The target was an acyl carrier protein from Actinomycetes.

Target sequence: MTDATTGTDTVTQTITDFIRQRCLDGDPKGELKPDTPLLAWGVLNSLNTVLLLNHIHDELGVTVPPSRINARDLKNVRAIASAVRAVAAETGS

Starting nanobody (VHH), numbered sequentially along the chain: EVQLVESGGGVVQPGGSLRLSCAASGSASSIFLMAWYRQAPGKQRELVALIFPDDITLSADSVKGRFTISRVNAKDTVYLQMNSLRPEDTALYYCYMDEYNPETDTDYWGQGTLVTVSS

Backbone model:
Amino acid sequence: MTDATTGTDTVTQTITDFIRQRCLDGDPKGELKPDTPLLAWGVLNSLNTVLLLNHIHDELGVTVPPSRINARDLKNVRAIASAVRAVAAETGS
Amino acid sequence: EVQLVESGGGVVQPGGSLRLSCAASGSASSIFLMAWYRQAPGKQRELVALIFPDDITLSADSVKGRFTISRVNAKDTVYLQMNSLRPEDTALYYCYMDEYNPETDTDYWGQGTLVTVSS
């Protein structure tokens, strides 16, 4: 983890940790990358999407609206992180 | 190709109820979710509620407890039950489907059904 991180690294780490532990049983083979196709692999489904959004709220204070729930914003960790940062910028005004 | 057709809009008094229907025709290969959006005059389109294929739902805070999204198991038909309607619910209501397809990112919109809440 870089100590000079923007909210970007913290956001990505929060999402990655949730998916690794909750969806991939700790990811023992180290397969989770920022571009891992979560929807295409079936890693992210309806239930764990809702749980992920709750986790993001609890850990980062960012309330991701349901309108961000779509295949484009949820396809991988990188896309999810970008959506979270965009929401944080909108609500931080 | 998928076509979405909404119905059930109309004029209703505050406190009233309406049920919107959205019928999907055609074949979708991989449905990620279906939803209802609305757009009031002069405002941006906003999500009302969404439903996943396993019937898990999410709703906007502004309609929680008043609107319920549902679907029929054997059909690609989605409903929005709207109770305790308020003037601010007046809008054009759109049906939406997000289809996951690795070759295309396809989403579909209906033409909308108008809901007017006024005394």

All structures and binding effects described here were predicted by computation, and none was measured.

## Round 1: position 56

The first change was Ile56 to Pro in the binder's CDR2, and it was predicted to hurt binding. Ile56 had rested against target Ser46 and Leu47, whereas the variant could not be placed reliably on the target. Proline restricts the backbone and removes an amide hydrogen, so it may have distorted the loop. The starting design remained the current lead.

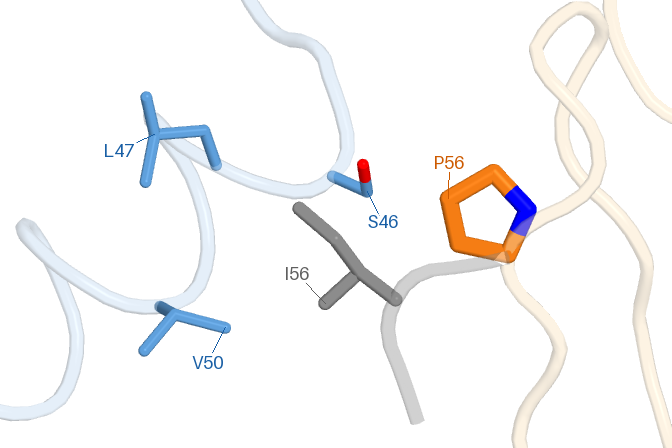
Ile56 to Pro, with the old side chain in gray, the new one in orange, and target Ser46, Leu47 and Val50 in blue. These views use one predicted model apiece and draw its polar contacts as dashes; a bond that most other predictions lack is treated as absent in the text.

## Round 2: positions 98 and 103

Asp98 to Ser and Glu103 to Asp, both in CDR3, were evaluated together, and the predicted effect on binding was favorable. Ser98 kept the packing against target Asn70 and the hydrogen bond to the target's Ala71 backbone, but gave up the salt bridge to Arg72. Binder residue 103 had no lasting contact in either form. The contacts did not explain the gain. Both changes were carried forward.

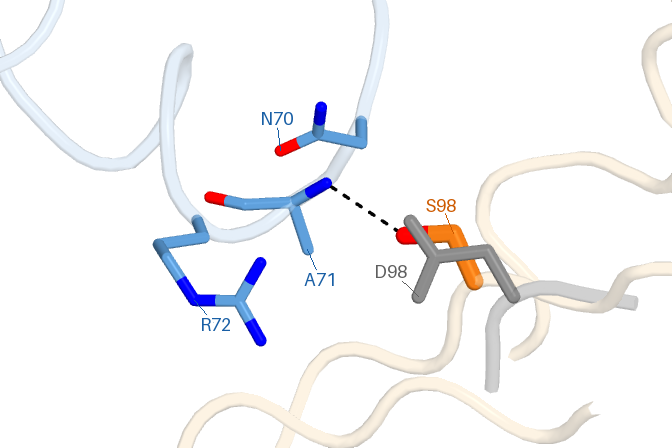
Asp98 to Ser beside target Asn70, Ala71 and Arg72.

## Round 3: positions 99, 104 and 105

For Glu99 to Val, Thr104 to Asp and Asp105 to Gly, predicted binding was higher. Thr104 had made no steady contact, while Asp104 formed a salt bridge with target Lys75. Binder residues 99 and 105 only grazed the target around Ala71, before and after. Moving the carboxylate one place along CDR3 plausibly gave it a better partner, although no change was isolated. All three entered the current lead.

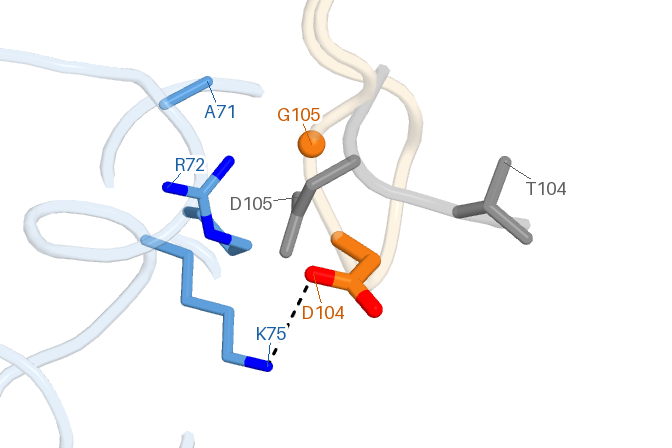
Asp105 to Gly and Thr104 to Asp with target Ala71, Arg72 and Lys75.

## Round 4: positions 50, 103 and 105

Leu50 to Phe, Asp103 to Tyr and Gly105 to Trp: probably a far worse binder, by prediction. Leu50 had packed against target Ile69, while Asp103 had brushed target Lys75 and Gly105 had skimmed target Ala71 and Arg72. No dependable bound arrangement emerged for the variant. The added aromatic bulk may have crowded the interface, and the changes were dropped.

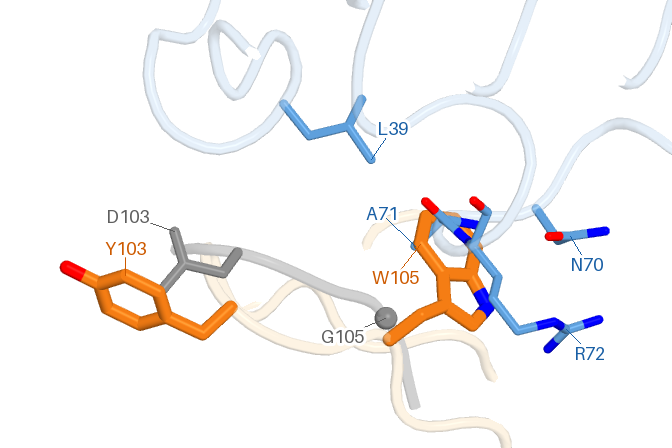
Gly105 to Trp and Asp103 to Tyr, overlaid on the earlier design's pose, with target Leu39, Asn70, Ala71 and Arg72.

## Round 5: positions 52 and 98

Modeling suggested that, with Phe52 to Leu and Ser98 to Gln, the binder lost a great deal of affinity. The Phe52 ring had lain against target Ser46 and Ile69, and Ser98 had hydrogen-bonded to the target's Ala71 backbone. The variant's placement was uncertain. Leucine may have covered less surface, or glutamine may have been too long for so close a contact. Neither was kept.

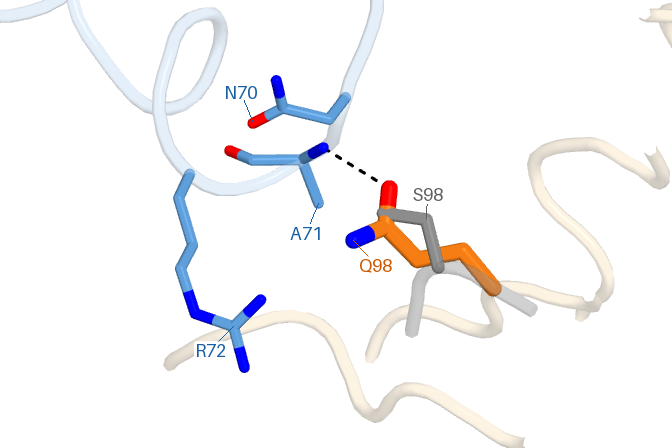
Ser98 to Gln near target Asn70, Ala71 and Arg72.

## Round 6: positions 50, 52, 100 and 103

Next came Leu50 to Thr, Phe52 to Tyr, Tyr100 to Ile and Asp103 to Ser. They were predicted to hurt binding badly, and no convincing complex was found. In the current lead, Leu50 and Phe52 both met target Ile69, Tyr100 covered target Leu39 and Ala40, and Asp103 was peripheral. Hydroxyl groups near the target's nonpolar Ile69 were a possible cause, but the effects could not be separated. The set was discarded.

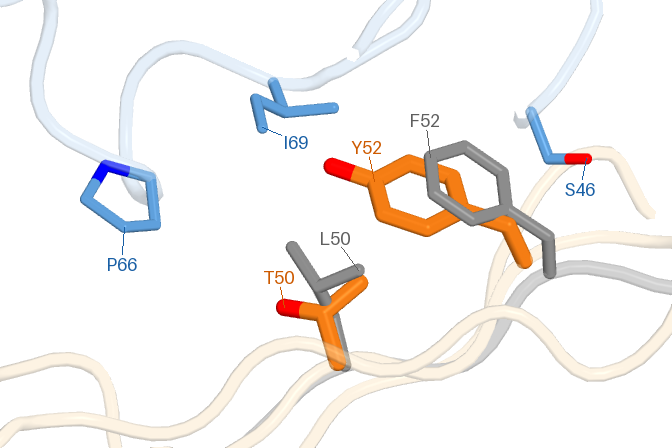
Phe52 to Tyr and Leu50 to Thr, overlaid on the earlier design's pose, with target Ser46, Pro66 and Ile69.

## Round 7: positions 32, 101, 105 and 107

Phe32 to Leu, Asn101 to Val, Gly105 to Glu and Asp107 to Trp were assessed together, and the computed verdict was strongly unfavorable. Phe32, in CDR1, had nestled among target Leu39, Ile69, Asn70, Ala71 and Leu74, and Asp107 had formed a salt bridge with target Arg72. The other two positions had made only glancing contact. The variant had no trustworthy placement, perhaps because it gave up both a central ring and a charge pair. The current lead stood.

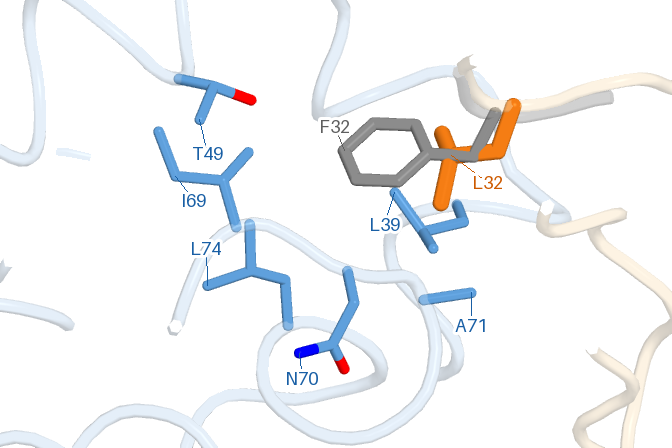
Phe32 to Leu, overlaid on the earlier design's pose, among target Leu39, Thr49, Ile69, Asn70, Ala71 and Leu74.

## Round 8: positions 100 and 103

For Tyr100 to Gly and Asp103 to Arg, expected binding was far lower, and the bound geometry was unresolved. Glycine removed the side chain that had covered target Leu39 and Ala40, and may have loosened CDR3. Arginine put a positive charge where Asp103 had lightly touched target Lys75, which might have repelled it. Neither change was retained.

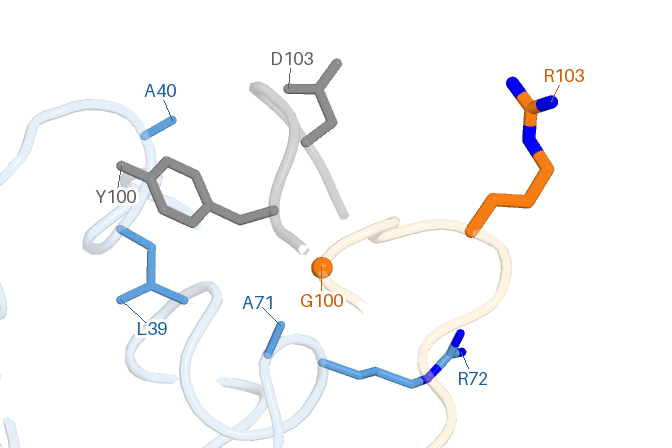
Tyr100 to Gly and Asp103 to Arg with target Leu39, Ala40, Ala71 and Arg72.

## Round 9: positions 32, 58, 102 and 104

Phe32 to Asp, Leu58 to Tyr, Pro102 to Lys and Asp104 to Asn: probably a much weaker binder, as modeled. No reliable complex emerged. Aspartate put a charge where Phe32 had met target Leu39, Ile69 and Leu74, a likely cost because charged groups resist burial. Neutral Asn104 could not keep the salt bridge to target Lys75, while binder Leu58 and Pro102 had had little contact to lose. The current lead was unchanged.

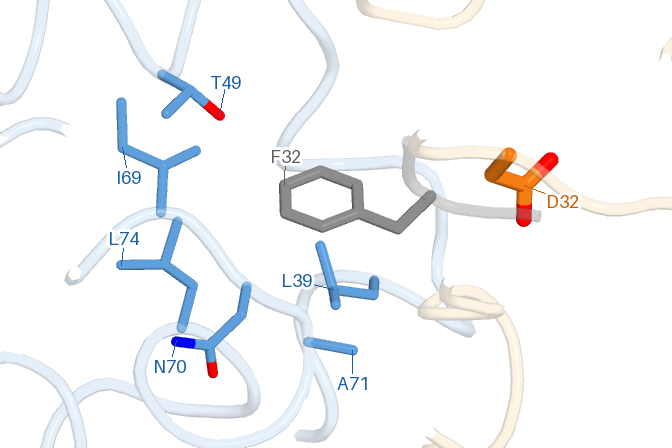
Phe32 to Asp, overlaid on the earlier design's pose, among target Leu39, Thr49, Ile69, Asn70, Ala71 and Leu74.

## Round 10: positions 52 and 98

Modeling indicated that Phe52 to Tyr and Ser98 to Asn cost the binder much of its affinity, leaving its position on the target uncertain. Tyrosine added a hydroxyl to the ring that had met target Ser46 and Ile69, and asparagine replaced the hydrogen-bond partner of target Ala71. Size at position 98 seemed an incomplete explanation, since the similarly sized aspartate had fitted in the starting design. Both changes were set aside.

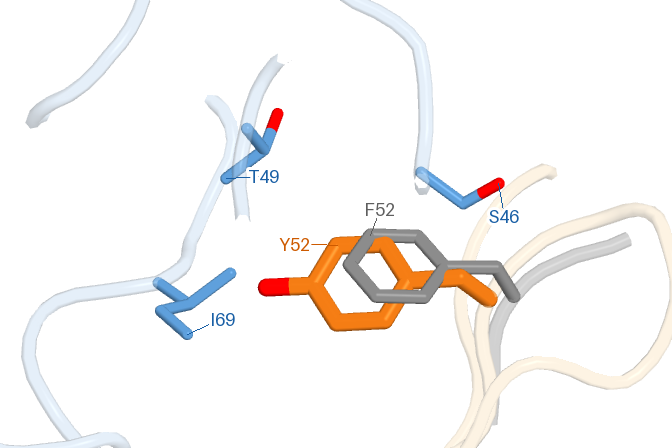
Phe52 to Tyr, overlaid on the earlier design's pose, with target Ser46, Thr49 and Ile69.

## Round 11: position 28

This round concerned Ala28 to Ile in CDR1, which was predicted to hurt binding. Neither residue made steady contact with the target, so the contacts offered no explanation. An indirect effect on the loop carrying binder Phe32 was conceivable. Alanine stayed.

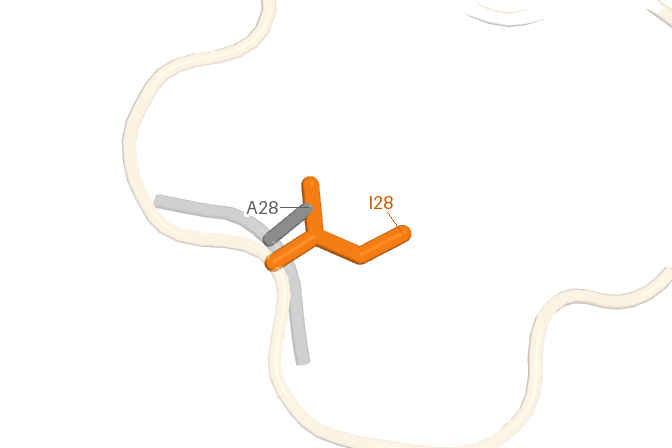
Ala28 to Ile, with no target residue near enough to be drawn.

## Round 12: position 102

Pro102 to Trp was evaluated alone, and the predicted effect was favorable. Proline had only skimmed target Pro37 and Ala40, whereas tryptophan packed against both. The broad indole probably covered nonpolar surface that the small proline ring could hardly reach. Trp102 joined the current lead.

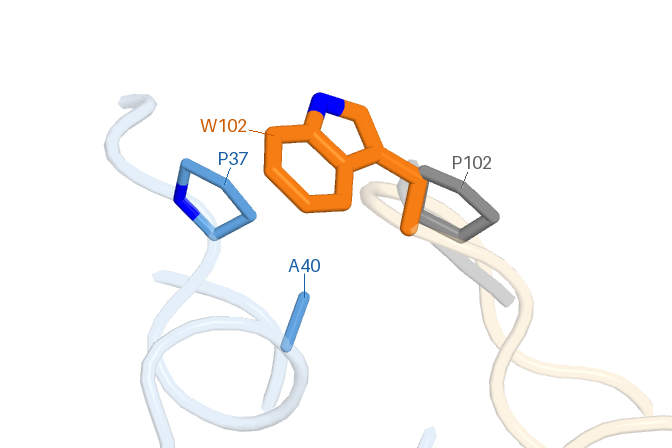
Pro102 to Trp beside target Pro37 and Ala40.

## Round 13: positions 56, 58, 100 and 102

For Ile56 to Leu, Leu58 to Ile, Tyr100 to Val and Trp102 to Gly, computed binding was higher. Leu56 kept the contact with target Ser46. Ile58 settled against target Pro66, where Leu58 had only grazed target Ile69. Val100 still met target Leu39 and Ala40, so that contact did not require a ring.

Gly102 surrendered the tryptophan's packing, but binder Asp103 now lay against target Pro37, and binder Asp104 added packing to its salt bridge with target Lys75. A slimmer, more flexible CDR3 may have let these neighbors approach more closely. No single change could be credited, and all four were carried forward.

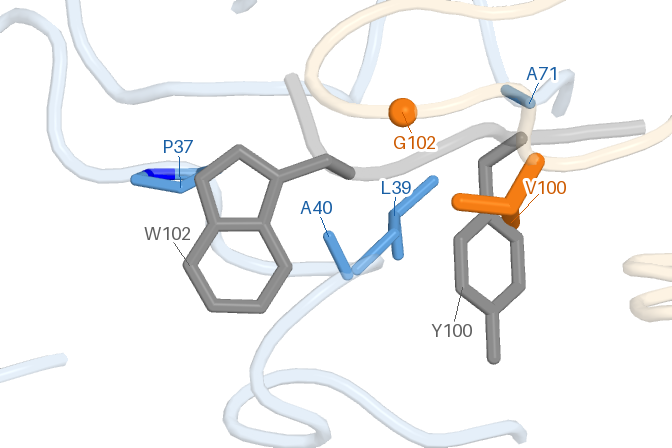
Tyr100 to Val and Trp102 to Gly with target Pro37, Leu39, Ala40 and Ala71.

## Round 14: positions 31, 102, 104 and 105

Ile31 to Leu, Gly102 to Pro, Asp104 to Thr and Gly105 to Asp: probably a worse binder, according to the prediction. Binder residue 31 had no steady contact either way. The CDR3 changes restored starting residues, none of which held onto the target. The packing and salt bridge with target Lys75 disappeared, and binder Asp103 lost its contact with target Pro37. Removing the charge pair and both glycines may have let the loop tip drift away. Nothing was adopted.

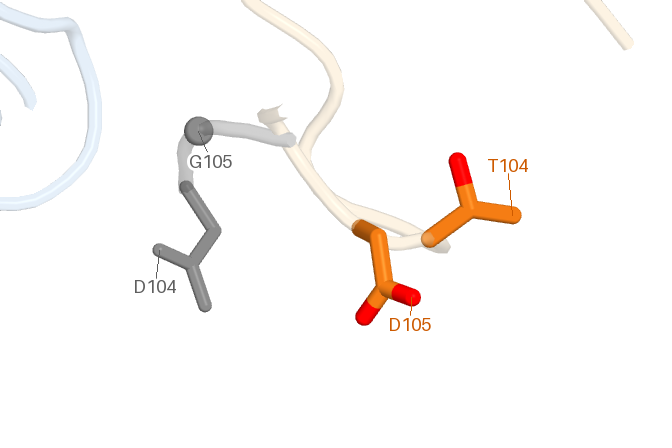
Gly105 to Asp and Asp104 to Thr, with the old binder overlaid on the new pose and no target residue near enough to be drawn.

## Round 15: position 98

Modeling suggested that, after Ser98 to Ile, the binder lost affinity sharply. Isoleucine packed against target Asn70 and Ala71, but the hydrogen bond to the Ala71 backbone was gone. Binder Phe32 also exchanged target Ile69, Asn70 and Ala71 for Leu44 and Asn45, while binder Tyr96 picked up target Asn70. A branched, nonpolar side chain at this polar contact appeared to shift the center of the interface, and the new packing did not compensate. Serine was retained.

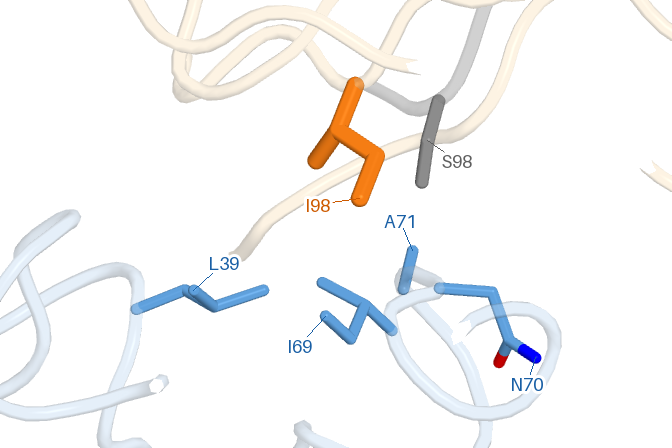
Ser98 to Ile with target Leu39, Ile69, Asn70 and Ala71.

## Round 16: positions 100 and 104

Val100 to Ile and Asp104 to Asn came next, and they were predicted to leave binding about the same. Isoleucine met target Leu39 and Ala40 as valine had. Asn104 replaced the salt bridge and packing at target Lys75 with a hydrogen bond. A neutral polar partner therefore seemed adequate there, unless the two changes offset each other. The result also made these residues less likely causes of the losses in rounds 6 and 9. The current lead was kept.

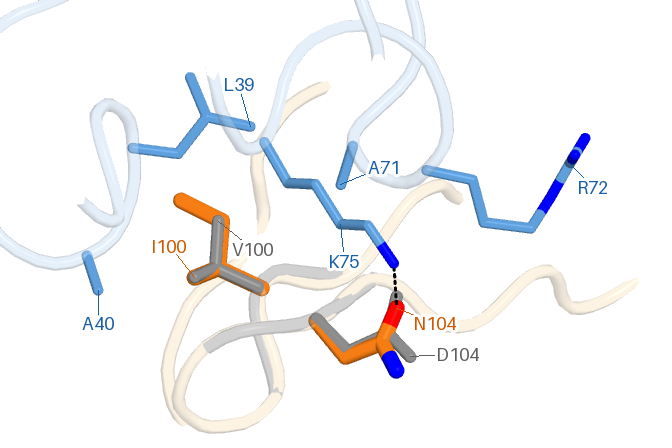
Val100 to Ile and Asp104 to Asn with target Leu39, Ala40, Ala71, Arg72 and Lys75.

## Round 17: positions 32 and 52

Phe32 to Tyr and Phe52 to Val were evaluated as a pair, and the prediction was strongly unfavorable. Tyr32 kept the ring's packing partners and added a hydrogen bond to target Thr49. Val52 reached target Ser46 but no longer Ile69. Elsewhere, binder Leu33 gained target Asn70, and the binder's framework Leu47 lost target Ser67. Reduced cover of target Ile69 was a plausible cause, though burying the tyrosine hydroxyl may also have cost more than its bond returned. Both changes were dropped.

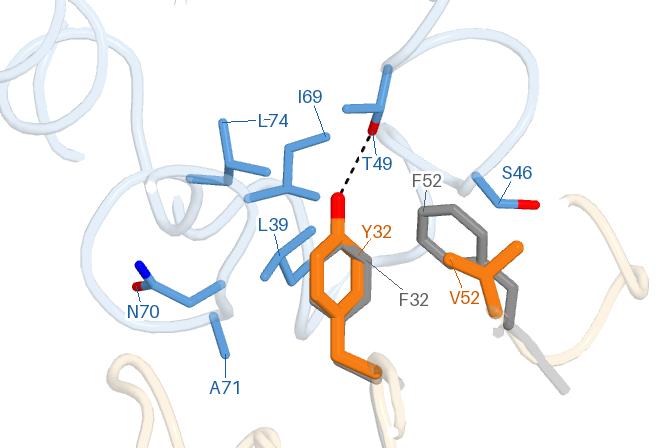
Phe32 to Tyr and Phe52 to Val among target Leu39, Ser46, Thr49, Ile69, Asn70, Ala71 and Leu74.

## Round 18: positions 33, 50 and 58

Leu33 to Ile, Leu50 to Asn and Ile58 to Thr: probably a weaker binder, as computed. Ile33 preserved the contact with target Ile69. Asn50 traded packing on that residue for a hydrogen bond to the target's Pro66 backbone, and Thr58 only brushed Pro66, where isoleucine had packed. The new bond apparently did not repay the lost nonpolar contact. The current lead was not replaced.

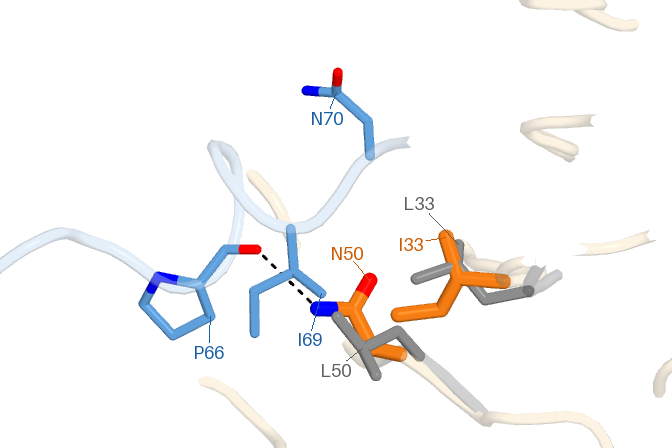
Leu50 to Asn and Leu33 to Ile with target Pro66, Ile69 and Asn70.

## Round 19: positions 100, 102, 104 and 107

Modeling suggested that Val100 to Lys, Gly102 to Met, Asp104 to Glu and Asp107 to Gln greatly reduced affinity. The variant had no well-defined bound position. Lysine brought a charge to the site facing target Leu39 and Ala40, and glutamine removed the charge paired with target Arg72. Methionine added bulk near target Ala40, while glutamate lengthened the partner of target Lys75. Any of these could have contributed, and none was kept.

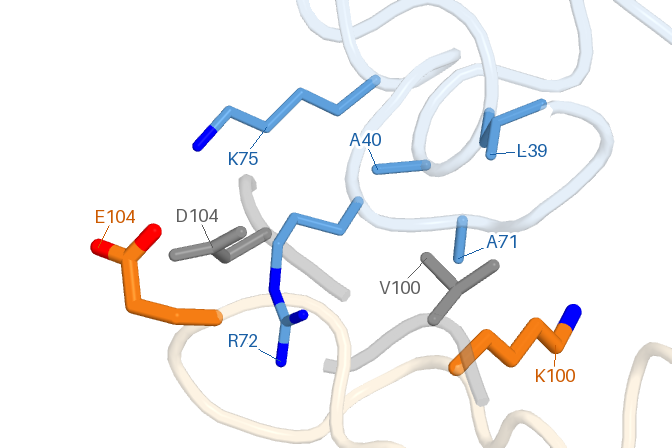
Val100 to Lys and Asp104 to Glu, overlaid on the earlier design's pose, with target Leu39, Ala40, Ala71, Arg72 and Lys75.

## The final design

The best design came from round 13. It was predicted to bind far better than the starting nanobody, with a confidently modeled interface. It carried Ile56 to Leu, Leu58 to Ile, Asp98 to Ser, Glu99 to Val, Tyr100 to Val, Pro102 to Gly, Glu103 to Asp, Thr104 to Asp and Asp105 to Gly.

Final sequence: EVQLVESGGGVVQPGGSLRLSCAASGSASSIFLMAWYRQAPGKQRELVALIFPDDLTISADSVKGRFTISRVNAKDTVYLQMNSLRPEDTALYYCYMSVVNGDDGTDYWGQGTLVTVSS

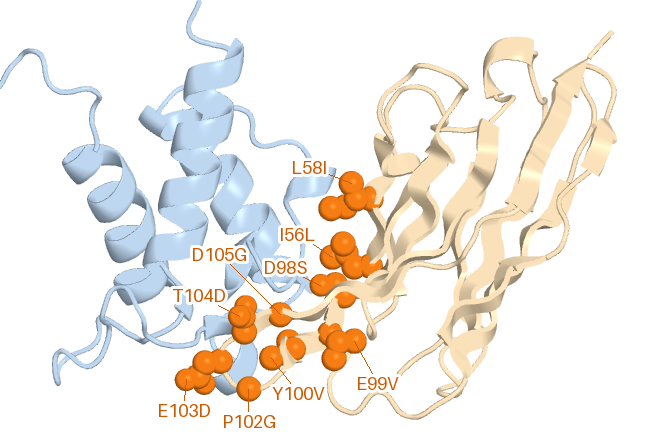
The whole final complex, with the target in pale blue, the binder in pale orange and side chains that differ from the start as orange spheres.

## What the target wanted from a binder

The predictions favored a nonpolar core around target Ile69, formed by binder Phe32, Leu33, Leu50 and Phe52, with Phe32 also reaching target Leu39 and Leu74. Beside it, binder Leu47 and Ile58 covered target Pro66, while binder Asp54 hydrogen-bonded to target Ser46 and Leu56 packed against it. Every variant altered at binder position 32, 50 or 52 fared worse, though always alongside other changes.

In CDR3, they favored a small hydrogen-bonding residue at 98, preferably serine, for the target's Ala71 backbone, and a nonpolar one such as valine or isoleucine at 100 for target Leu39 and Ala40. The target's basic residues were best met by binder Asp107 at Arg72 and by aspartate, or perhaps asparagine, at 104 for Lys75. Target Pro37 could be reached by binder Trp102 or, in the loop containing Gly102, by Asp103.

The clearest single change to avoid was isoleucine at 98. With less certainty, the predictions also argued against proline at 56, isoleucine at 28, glycine or lysine at 100, and smaller or more polar residues in the core, even where these offered a new hydrogen bond.